# Designing an antibody against a helix-turn-helix transcriptional regulator from Actinomycetes

Target sequence: MTLMDTMTRPTLTRRERVVLARLDEEVTLEEIARELYVTRNTVKSQVRSVYRKLGISSRAEAVRAAKGLDLR

Starting antibody Fv, with each chain numbered sequentially: VH: EVQLVESGGGLVKPGGSLKLSCAASGFTFSRHIMSWVRQTPEKRLELVAHINPNGDKTYYPDTVKGRFTISRDNAKNTLYLQMSSLKSEDTAMYYCTRLGQIDFAMDYWGQGTTLTVSS VL: DIVMTQSHKFMSTSVGDRVSITCKASQDVKSFLAWYQQRPGQSPKLLIYSADSRHTGVPDRFTGSGSGTDFTFTISSVQAEDLAVYYCQQNYFIPVTFGGGTKLEIK

A model of the two together, with the target as the first chain:
């Protein structure tokens, strides 16, 4: 039984995970939008939702979370 | 800055009870998994309990299950550990820890509070 | 429970040396592996999370590597202040479990 399965918190949607996985220290929201074939406003909304669900407030925290996402 | 401050440790006889507290500040307490970890006199580190952000899911290893209760008050930014039926094996330094959101690493630890269980 | 084995309880080194500490998991823990430093009289402090990523403020001389069951923590150029016990921890399976620790002594 994994820690993730046992200690659940608000679940990221598939789109939220996809956007989070592309964050790094330098990438822009427009670059992500271009890669995902969506608008910049869509990416911004997803990033805001990820920050809210994970309780994070900085790009550094988001990048750390993205690294953890790859481990799943 | 993230701070975690434990209190409530002391000397207790076998079979006794004690409640630990951990005051949290510098982060959104209600969004994080919190844990108690203890360090035995032999310097081994052991998980004591996990609690999810909302406080409605907990985990205890068999060594403490039924005797210890982890809880949290998100309005007061405080984590608790109620311990009962204490044994000499429970003698340790008790640390409050915060877990990373996805990697689950214990990224901040308090200074610890000492429990000694002695007849 | 997942057993985390650090094969060396003690290691002796000199300032400026490179030292590596190993950690073995009894099952595949992916990259859910953390390294902690505990200096004498202090609380444990996170150095490495996710096997290879440094926590905020951790000097570049501290690195981690590995995945699955075999993990390594390396100090590229040991400093006098690195005198500490180093613990690995898996955080993939519940309960999370720690290695027994490796005490680094500076001669």
């Amino acid at each position: 039984m994994t820690l993730m399965d046992t200690m659940t918190r608000p679940t990221l949607t598939r789109r939220e995970r996809v956007v989070l996985a592309r964050l790094d220290e330098e990438v822009t929201l427009e670059e992500i939008a271009r890669e995902l074939y969506v608008t910049r406003n869509t990416v911004k909304s997803q990033v805001r939702s990820v920050y809210r669900k994970l309780g994070i407030s900085s790009r550094a925290e988001a990048v750390r979370a993205a690294k953890g996402l790859d481990l799943r | 800055e993230v701070q975690l401050v434990e209190s409530g440790g002391g000397l207790v006889k076998p079979g006794g009870s004690l409640k630990l507290s951990c005051a949290a500040s510098g982060f959104t307490f209600s969004r994080h998994i919190m844990s108690w970890v203890r360090q035995t006199p032999e310097k081994r580190l052991e998980l004591v309990a996990h609690i999810n952000p909302n406080g409605d899911k907990t985990y205890y290893p068999d060594t403490v299950k039924g005797r210890f209760t982890i809880s949290r008050d998100n309005a007061k930014n405080t984590l608790y550990l109620q311990m009962s039926s204490l044994k000499s094996e429970d003698t340790a330094m008790y640390y409050c820890t915060r877990l990373g959101q996805i990697d689950f690493a214990m990224d901040y630890w308090g200074q610890g509070t000492t429990l000694t269980v002695s007849s | 429970d997942i057993v985390m084995t650090q094969s060396h309880k003690f290691m002796s080194t000199s300032v400026g040396d490179r030292v590596s500490i190993t950690c073995k998991a009894s099952q595949d823990v992916k990259s859910f592996l953390a390294w902690y430093q505990q200096r004498p009289g202090q609380s444990p402090k996170l150095l490495i999370y996710s096997a290879d990523s440094r926590h905020t403020g951790v000097p570049d001389r501290f690195t981690g590597s590995g995945s699955g069951t075999d993990f390594t923590f390396t100090i590229s150029s040991v400093q006098a202040e690195d005198l500490a016990v180093y613990y690995c921890q898996q955080n993939y399976f519940i309960p999370v479990t720690f290695g027994g620790g490796t005490k680094l002594e500076i001669k």

Every structure and binding outcome here is a computer prediction, with nothing measured in the laboratory.

## Candidate 1

What does L:F93W, a larger aromatic ring in CDR-L3, do? (H: and L: mark the antibody's heavy and light chains; unprefixed residues are the target's.) The starting design has no reliable pose, so the old phenylalanine has no known partners.

The mutation is predicted to be neutral and is not kept. The tryptophan rests against M1 and T2, but touching the target's N-terminal tip seems insufficient by itself.

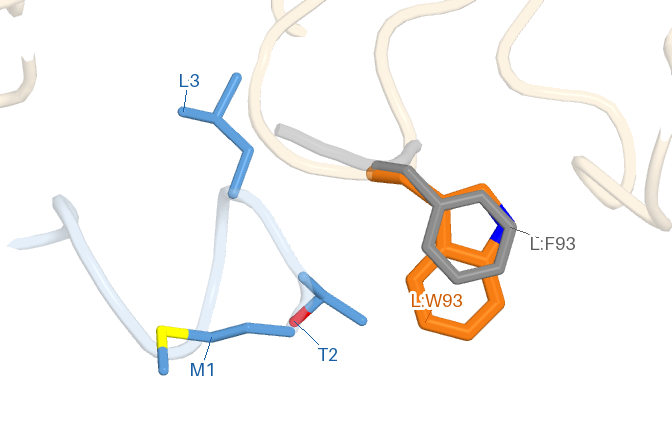
Close-up of L:F93W beside M1, T2 and L3, with the old side chain gray, the new one orange and the target's residues blue. These views use one predicted model apiece and draw its polar contacts as dashes; the text counts only contacts that most of the models share.

## Candidate 2

Does H:I33V, which removes one carbon from a CDR-H1 side chain with no assignable contacts, make a difference?

The prediction is neutral. The antibody still lacks a dependable pose, and the starting design stays.

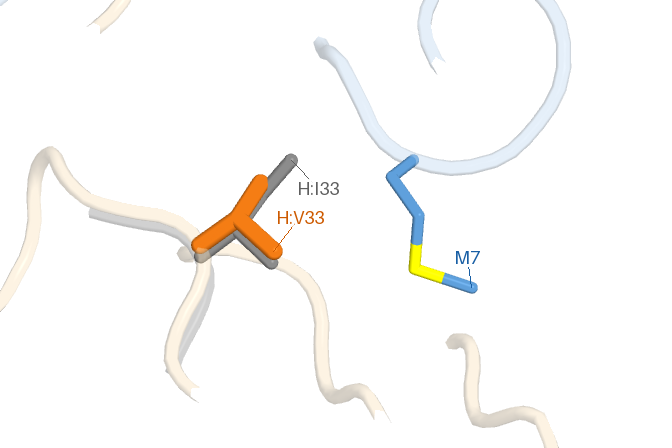
H:I33V shown with the target's M7.

## Candidate 3

What about L:F93M with L:I94V? These CDR-L3 neighbors, neither yet placed on the target, become a flexible chain and a shorter branched one.

Together they are predicted to be neutral. Both positions remain hydrophobic, and no convincing interface appears.

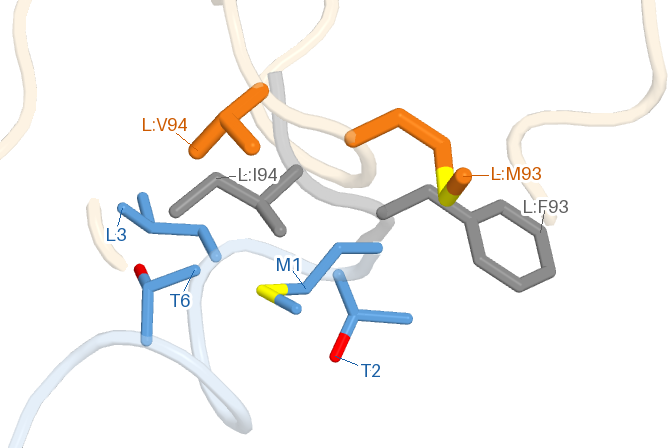
L:F93M and L:I94V with M1, T2, L3 and T6.

## Candidate 4

How does the design respond to H:I33L in CDR-H1, H:D103N and H:F104T in CDR-H3, and L:S31Q in CDR-L1? None of the old residues has established partners.

This set, which removes a negative charge and an aromatic ring, also comes out neutral in the prediction. The pose stays uncertain.

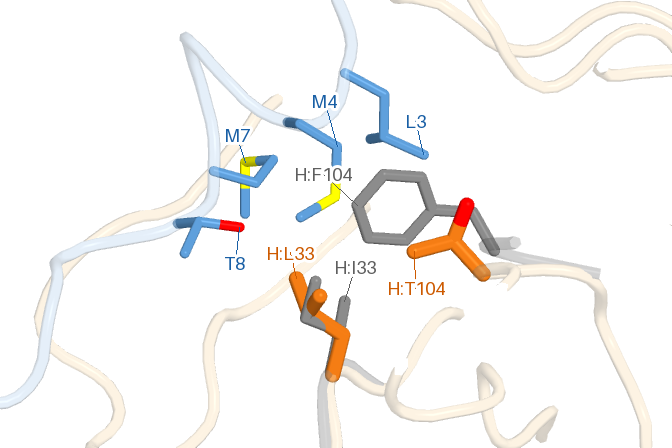
H:F104T and H:I33L with L3, M4, M7 and T8, the old binder overlaid on the new pose.

## Candidate 5

What happens when L:Y92L trades a CDR-L3 tyrosine, whose contacts are unknown, for a smaller, purely hydrophobic side chain?

The swap is predicted to be neutral. Leucine alone does not settle the antibody on the target.

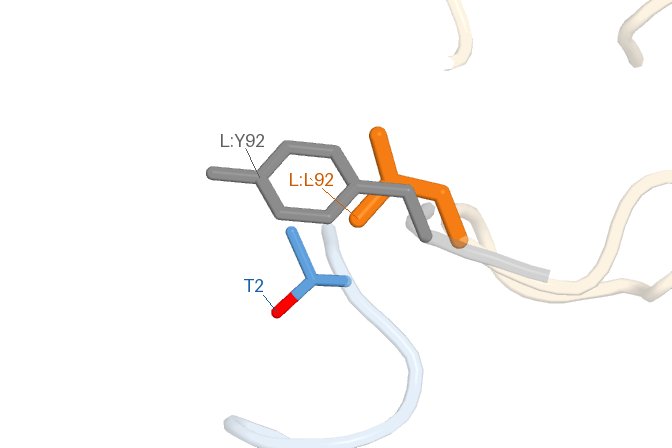
L:Y92L shown with T2.

## Candidate 6

How does L:F93M fare without its companion from candidate 3? The phenylalanine it replaces still has no defined partner.

Again the predicted effect is neutral, with no trustworthy pose. Neither tryptophan nor methionine at this position improves the starting design.

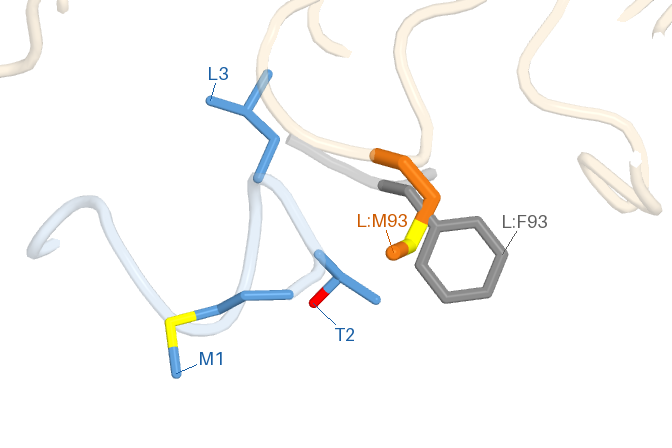
L:F93M with M1, T2 and L3.

## Candidate 7

What follows from H:I102P, H:F104S and H:D107N in CDR-H3, plus L:I94P in CDR-L3? The original contacts of all four are unresolved.

The combination is predicted to be deleterious and is dropped. No reliable contacts exist to explain this, though two prolines could restrict the loops while hydrophobic surface is lost.

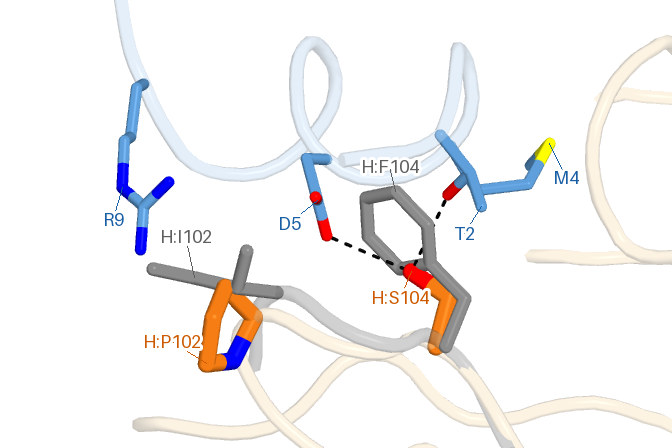
H:I102P and H:F104S with T2, M4, D5 and R9, the old binder overlaid on the new pose.

## Candidate 8

Do H:R31Y in CDR-H1, H:F104P in CDR-H3, and L:S31T and L:F32V in CDR-L1 change the picture? The old residues cannot be located against the target.

A neutral result is predicted. Adding one aromatic ring and removing two leaves the pose undetermined.

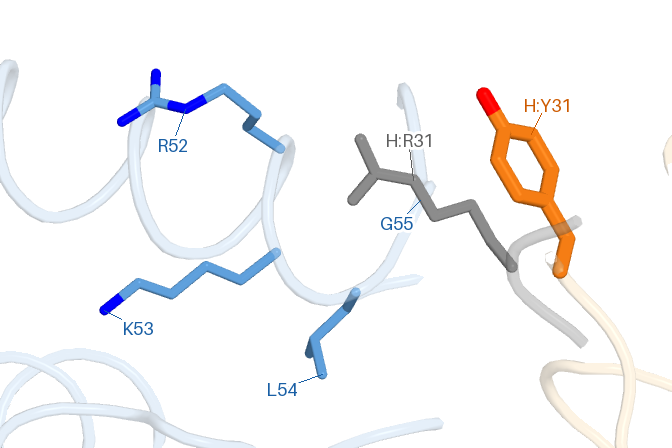
H:R31Y with R52, K53, L54 and G55.

## Candidate 9

What if H:I33W, H:T58F and H:I102Y put an aromatic ring in each heavy-chain CDR, while H:F104Q takes one away? There are no earlier contacts to go on.

These mutations are predicted to be deleterious. The pose remains unclear, so no single cause can be identified, and the starting design remains the best design so far.

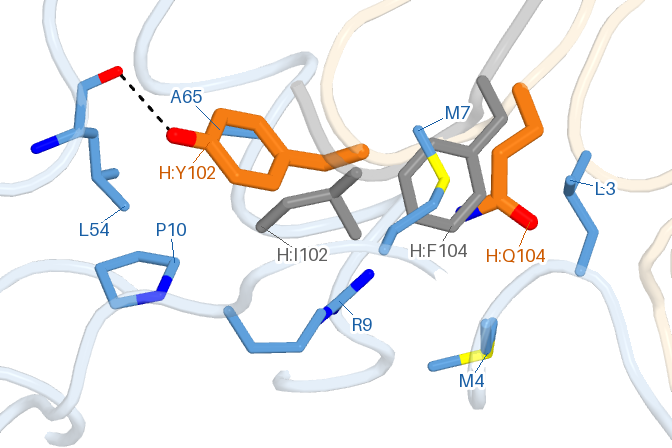
H:I102Y and H:F104Q with L3, M4, M7, R9, P10, L54 and A65.

## Candidate 10

How do H:K57R in CDR-H2, H:I102W in CDR-H3, L:S50Y in CDR-L2 and L:Y92L in CDR-L3 work together? The residues they replace have no dependable contacts.

The set is predicted to be strongly beneficial and becomes the best design so far. A defined interface emerges. H:W102 lies against L54, R64, A65, G68 and L69, a largely nonpolar helical surface suited to a broad indole ring. L:Y50 rests on R64 and G68 and hydrogen-bonds to the G68 backbone.

Near the target's N-terminus, L:L92 touches T2 and forms a backbone-to-backbone hydrogen bond with L3. H:R57 hydrogen-bonds to the T6 backbone, although it sits near the similarly charged R9. Gripping both regions probably fixes the pose. No mutation can take sole credit, and L:Y92L alone was neutral.

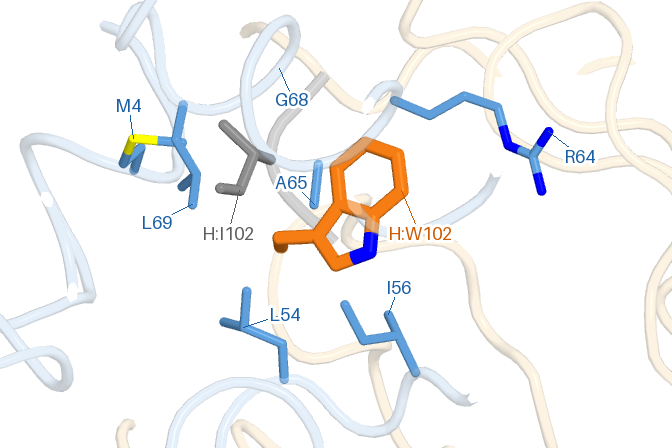
H:I102W with M4, L54, I56, R64, A65, G68 and L69.

## Candidate 11

What do H:D56G, H:F104T, L:D52Y and L:L92K do to this interface? In CDR-H2, H:D56 forms a salt bridge with R9, while H:F104 lies against L3, M4 and T8. L:D52 in CDR-L2 grazes R64, and L:L92 holds T2 and L3.

The prediction is strongly deleterious, so candidate 10 stays. H:G56 has no lasting contact, H:T104 reaches only L3 and M4, and L:Y52 merely brushes K67. Elsewhere, H:Q101 leaves L54 and H:W102 leaves G68. L:K92 keeps the old contacts and adds a salt bridge to D70, and H:I33 and H:N52 gain contacts around M7. The lost R9 bridge and reduced packing may outweigh those gains.

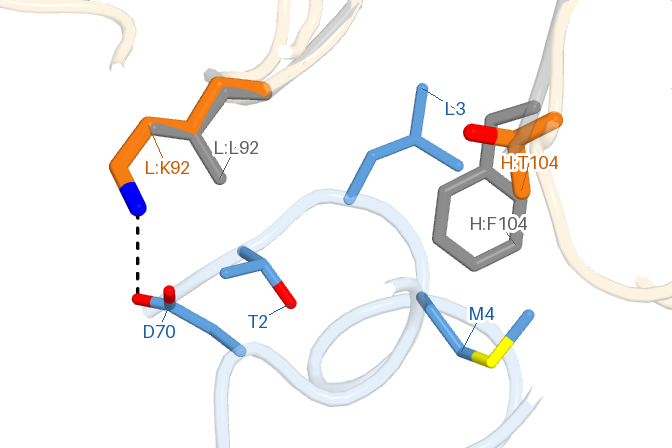
L:L92K and H:F104T with T2, L3, M4 and D70, the old binder overlaid on the new pose.

## Candidate 12

What comes of H:R57K, L:S53K, L:L92F and L:F93M? H:R57 bonds to the T6 backbone, and L:S53 in CDR-L2 touches and hydrogen-bonds to R64. L:L92 and L:F93 both lean on T2, with the former also bonded to L3.

This group is predicted to be strongly deleterious and is discarded. The defined pose disappears. A lysine at L:53 could be repelled by R64, but the other three mutations may contribute too.

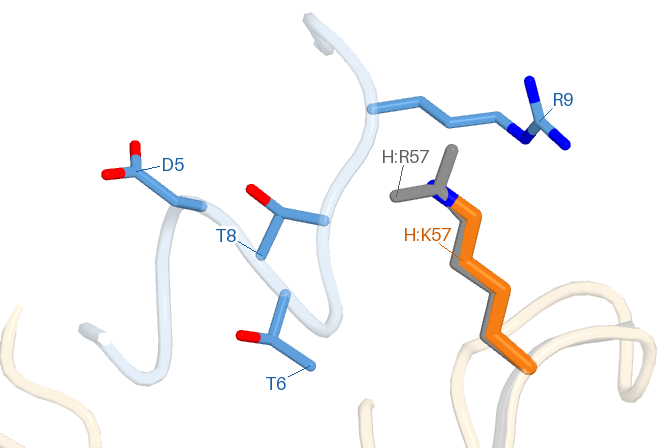
H:R57K with D5, T6, T8 and R9, the variant overlaid on the earlier design's pose.

## Candidate 13

How much does H:D103E matter? It keeps the charge and adds one methylene to a CDR-H3 residue that has no persistent target contact.

The predicted effect is strongly deleterious: the pose is no longer reliable, and the mutation is rejected. The contacts do not explain it. Possibly the shorter aspartate helps shape the loop between H:W102 and H:F104.

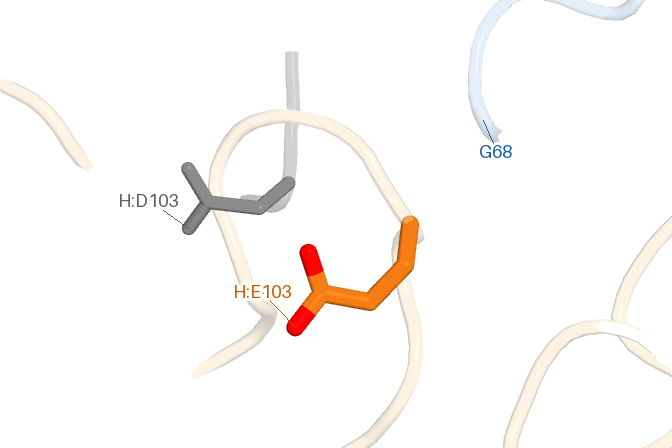
H:D103E shown with G68.

## Candidate 14

What happens when L:F32K replaces a CDR-L1 ring resting on G68 with a flexible, positive side chain?

The mutation is predicted to be beneficial and gives a new best design so far. The lysine hydrogen-bonds to the G68 backbone and forms a salt bridge with D70. This spot, where a helix gives way to a loop, probably suits an amine that can reach both a carbonyl and a carboxylate.

The pose also shifts. H:R31 moves away from the like-charged R52 and meets G55, H:I33 takes over M7 packing from H:H50 and H:N52, and H:N52 bonds to the T6 backbone. These changes may share in the gain.

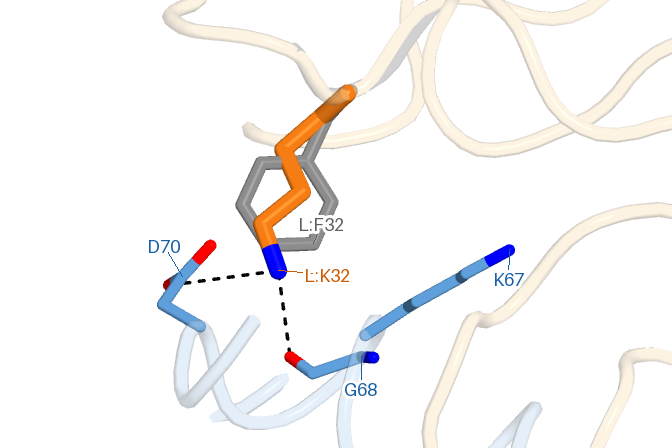
L:F32K with K67, G68 and D70, the old binder overlaid on the new pose.

## Candidate 15

Now that H:I33 lies against M7, what does H:I33V do?

This time the mutation is predicted to be deleterious, and candidate 14 stays. Valine still touches M7, as H:H50 and H:N52 now do, but H:P53 loses it. H:N52 also loses its bond to T6, and H:R57 switches from the backbone of D5 to that of T6. The cost may lie in this rearrangement of CDR-H2. A mutation that is neutral without a pose can matter once an interface exists.

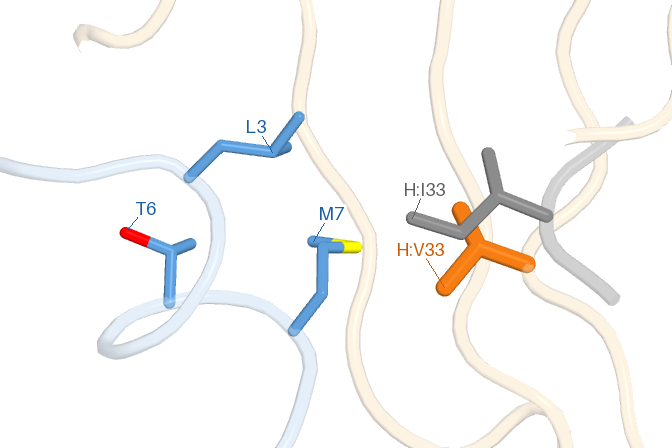
H:I33V with L3, T6 and M7.

## Candidate 16

Can leucine stand in for phenylalanine in H:F104L? The ring lies against the hydrophobic cluster of L3, M4 and M7.

A strongly deleterious effect is predicted, and the phenylalanine stays. With this single mutation, the antibody no longer has a convincing pose. Hydrophobicity alone seems inadequate; the cluster probably needs the ring's particular size and flat shape.

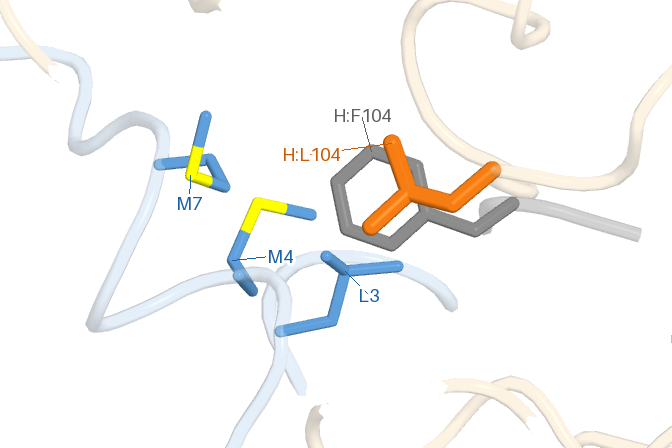
H:F104L with L3, M4 and M7.

## Candidate 17

What if H:G100F, H:W102Q and H:F104W redistribute the rings of CDR-H3, alongside L:K32Y? H:G100 only skims R64. H:W102 covers M4, M7, P10, L54 and A65 and bonds to the L54 backbone. H:F104 meets L3, M4 and M7, and L:K32 holds G68 and D70.

The four are predicted to be strongly deleterious and are not kept. In a shifted pose, H:F100 gains I56, E61, R64 and A65. However, H:Q102 touches only L54, A65 and L69, without the hydrogen bond, and H:W104 misses M7. L:Y32 keeps the G68 bond but loses the salt bridge, and CDR-H2 loses bonds to D5 and T6. The new packing apparently cannot offset these losses.

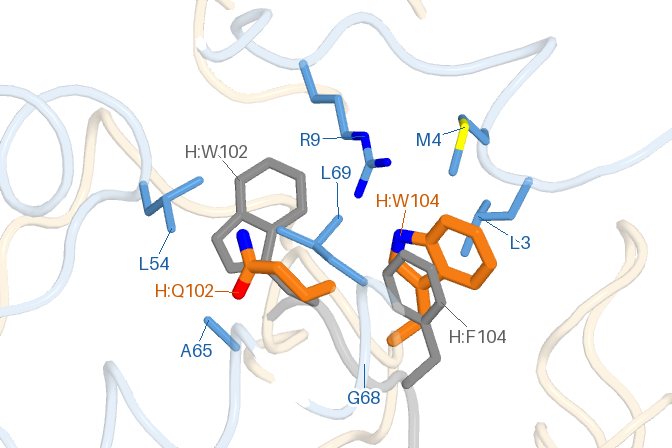
H:W102Q and H:F104W with L3, M4, R9, L54, A65, G68 and L69.

## Candidate 18

How do H:I33P and the charge reversal H:R57E fare together? H:I33 rests on M7, while H:R57 touches T6 and hydrogen-bonds to the D5 backbone.

The pair is predicted to be beneficial and is carried forward. Proline keeps the M7 contact, glutamate only brushes T6, and the contacts of H:L99 with L3 and L:I94 with T2 disappear. The contacts therefore offer no clear explanation. Proline may stiffen CDR-H1 in a way valine cannot, or glutamate may better suit the vicinity of R9, but neither mutation is tested alone.

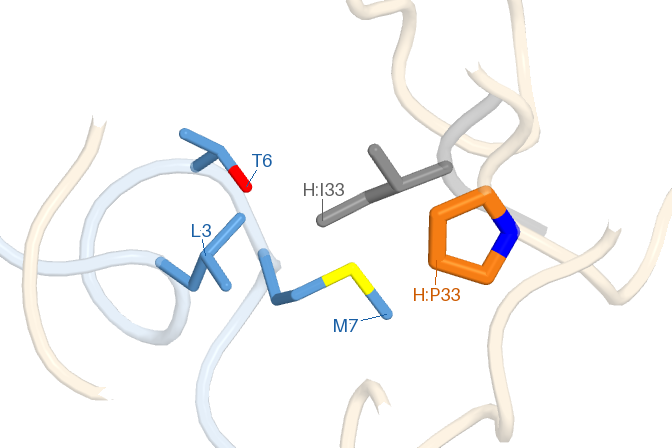
H:I33P with L3, T6 and M7.

## What the target wants from a binder

Candidate 18 is the best design overall, with far better predicted binding than the start and a confidently modelled interface. It carries H:I33P, H:K57E, H:I102W, L:F32K, L:S50Y and L:Y92L.

Final sequence: VH: EVQLVESGGGLVKPGGSLKLSCAASGFTFSRHPMSWVRQTPEKRLELVAHINPNGDETYYPDTVKGRFTISRDNAKNTLYLQMSSLKSEDTAMYYCTRLGQWDFAMDYWGQGTTLTVSS VL: DIVMTQSHKFMSTSVGDRVSITCKASQDVKSKLAWYQQRPGQSPKLLIYYADSRHTGVPDRFTGSGSGTDFTFTISSVQAEDLAVYYCQQNLFIPVTFGGGTKLEIK

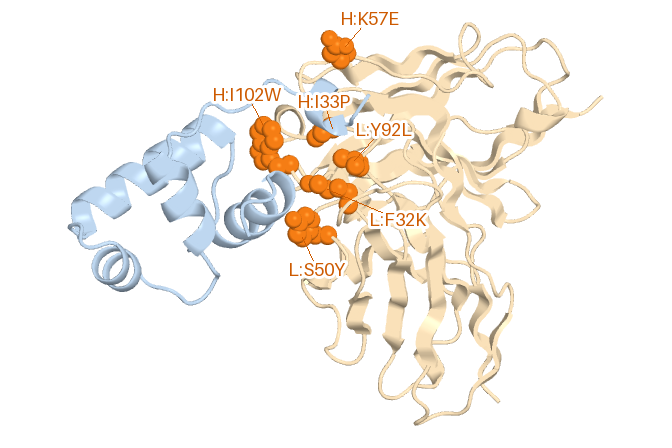
The whole final complex, with the target pale blue, the binder pale orange and side chains that differ from the start as orange spheres.

The predictions favor an aromatic core in CDR-H3. Tryptophan at H:102 spans M4, M7, P10, L54, A65 and L69 and bonds to the L54 backbone, while phenylalanine at H:104 covers L3, M4 and M7. H:P33 and H:P53 add compact nonpolar surfaces against M7.

Around that core, they favor complementary charges and hydrogen bonds. Lysine at L:32 pairs with D70 and the G68 backbone, and the aspartates H:D103 and H:D107 both form salt bridges with R64 in the final model. L:Y49, L:Y50 and L:S53 line K67, with L:Y50 also bonding to D70. The target's exposed backbone offers further holds: L:I94 and L:L92 pair with M1 and L3, H:N52 with T6, and H:Q101 and H:R31 with the stretch at L54 and G55.

The clearest things to avoid are three conservative-looking mutations, each predicted to be deleterious by itself once an interface exists: H:F104L, H:D103E and H:I33V. Removing the H:102 tryptophan or the H:56 aspartate, or adding positive charge beside R64, also looks unfavorable, though that evidence comes only from combined mutations.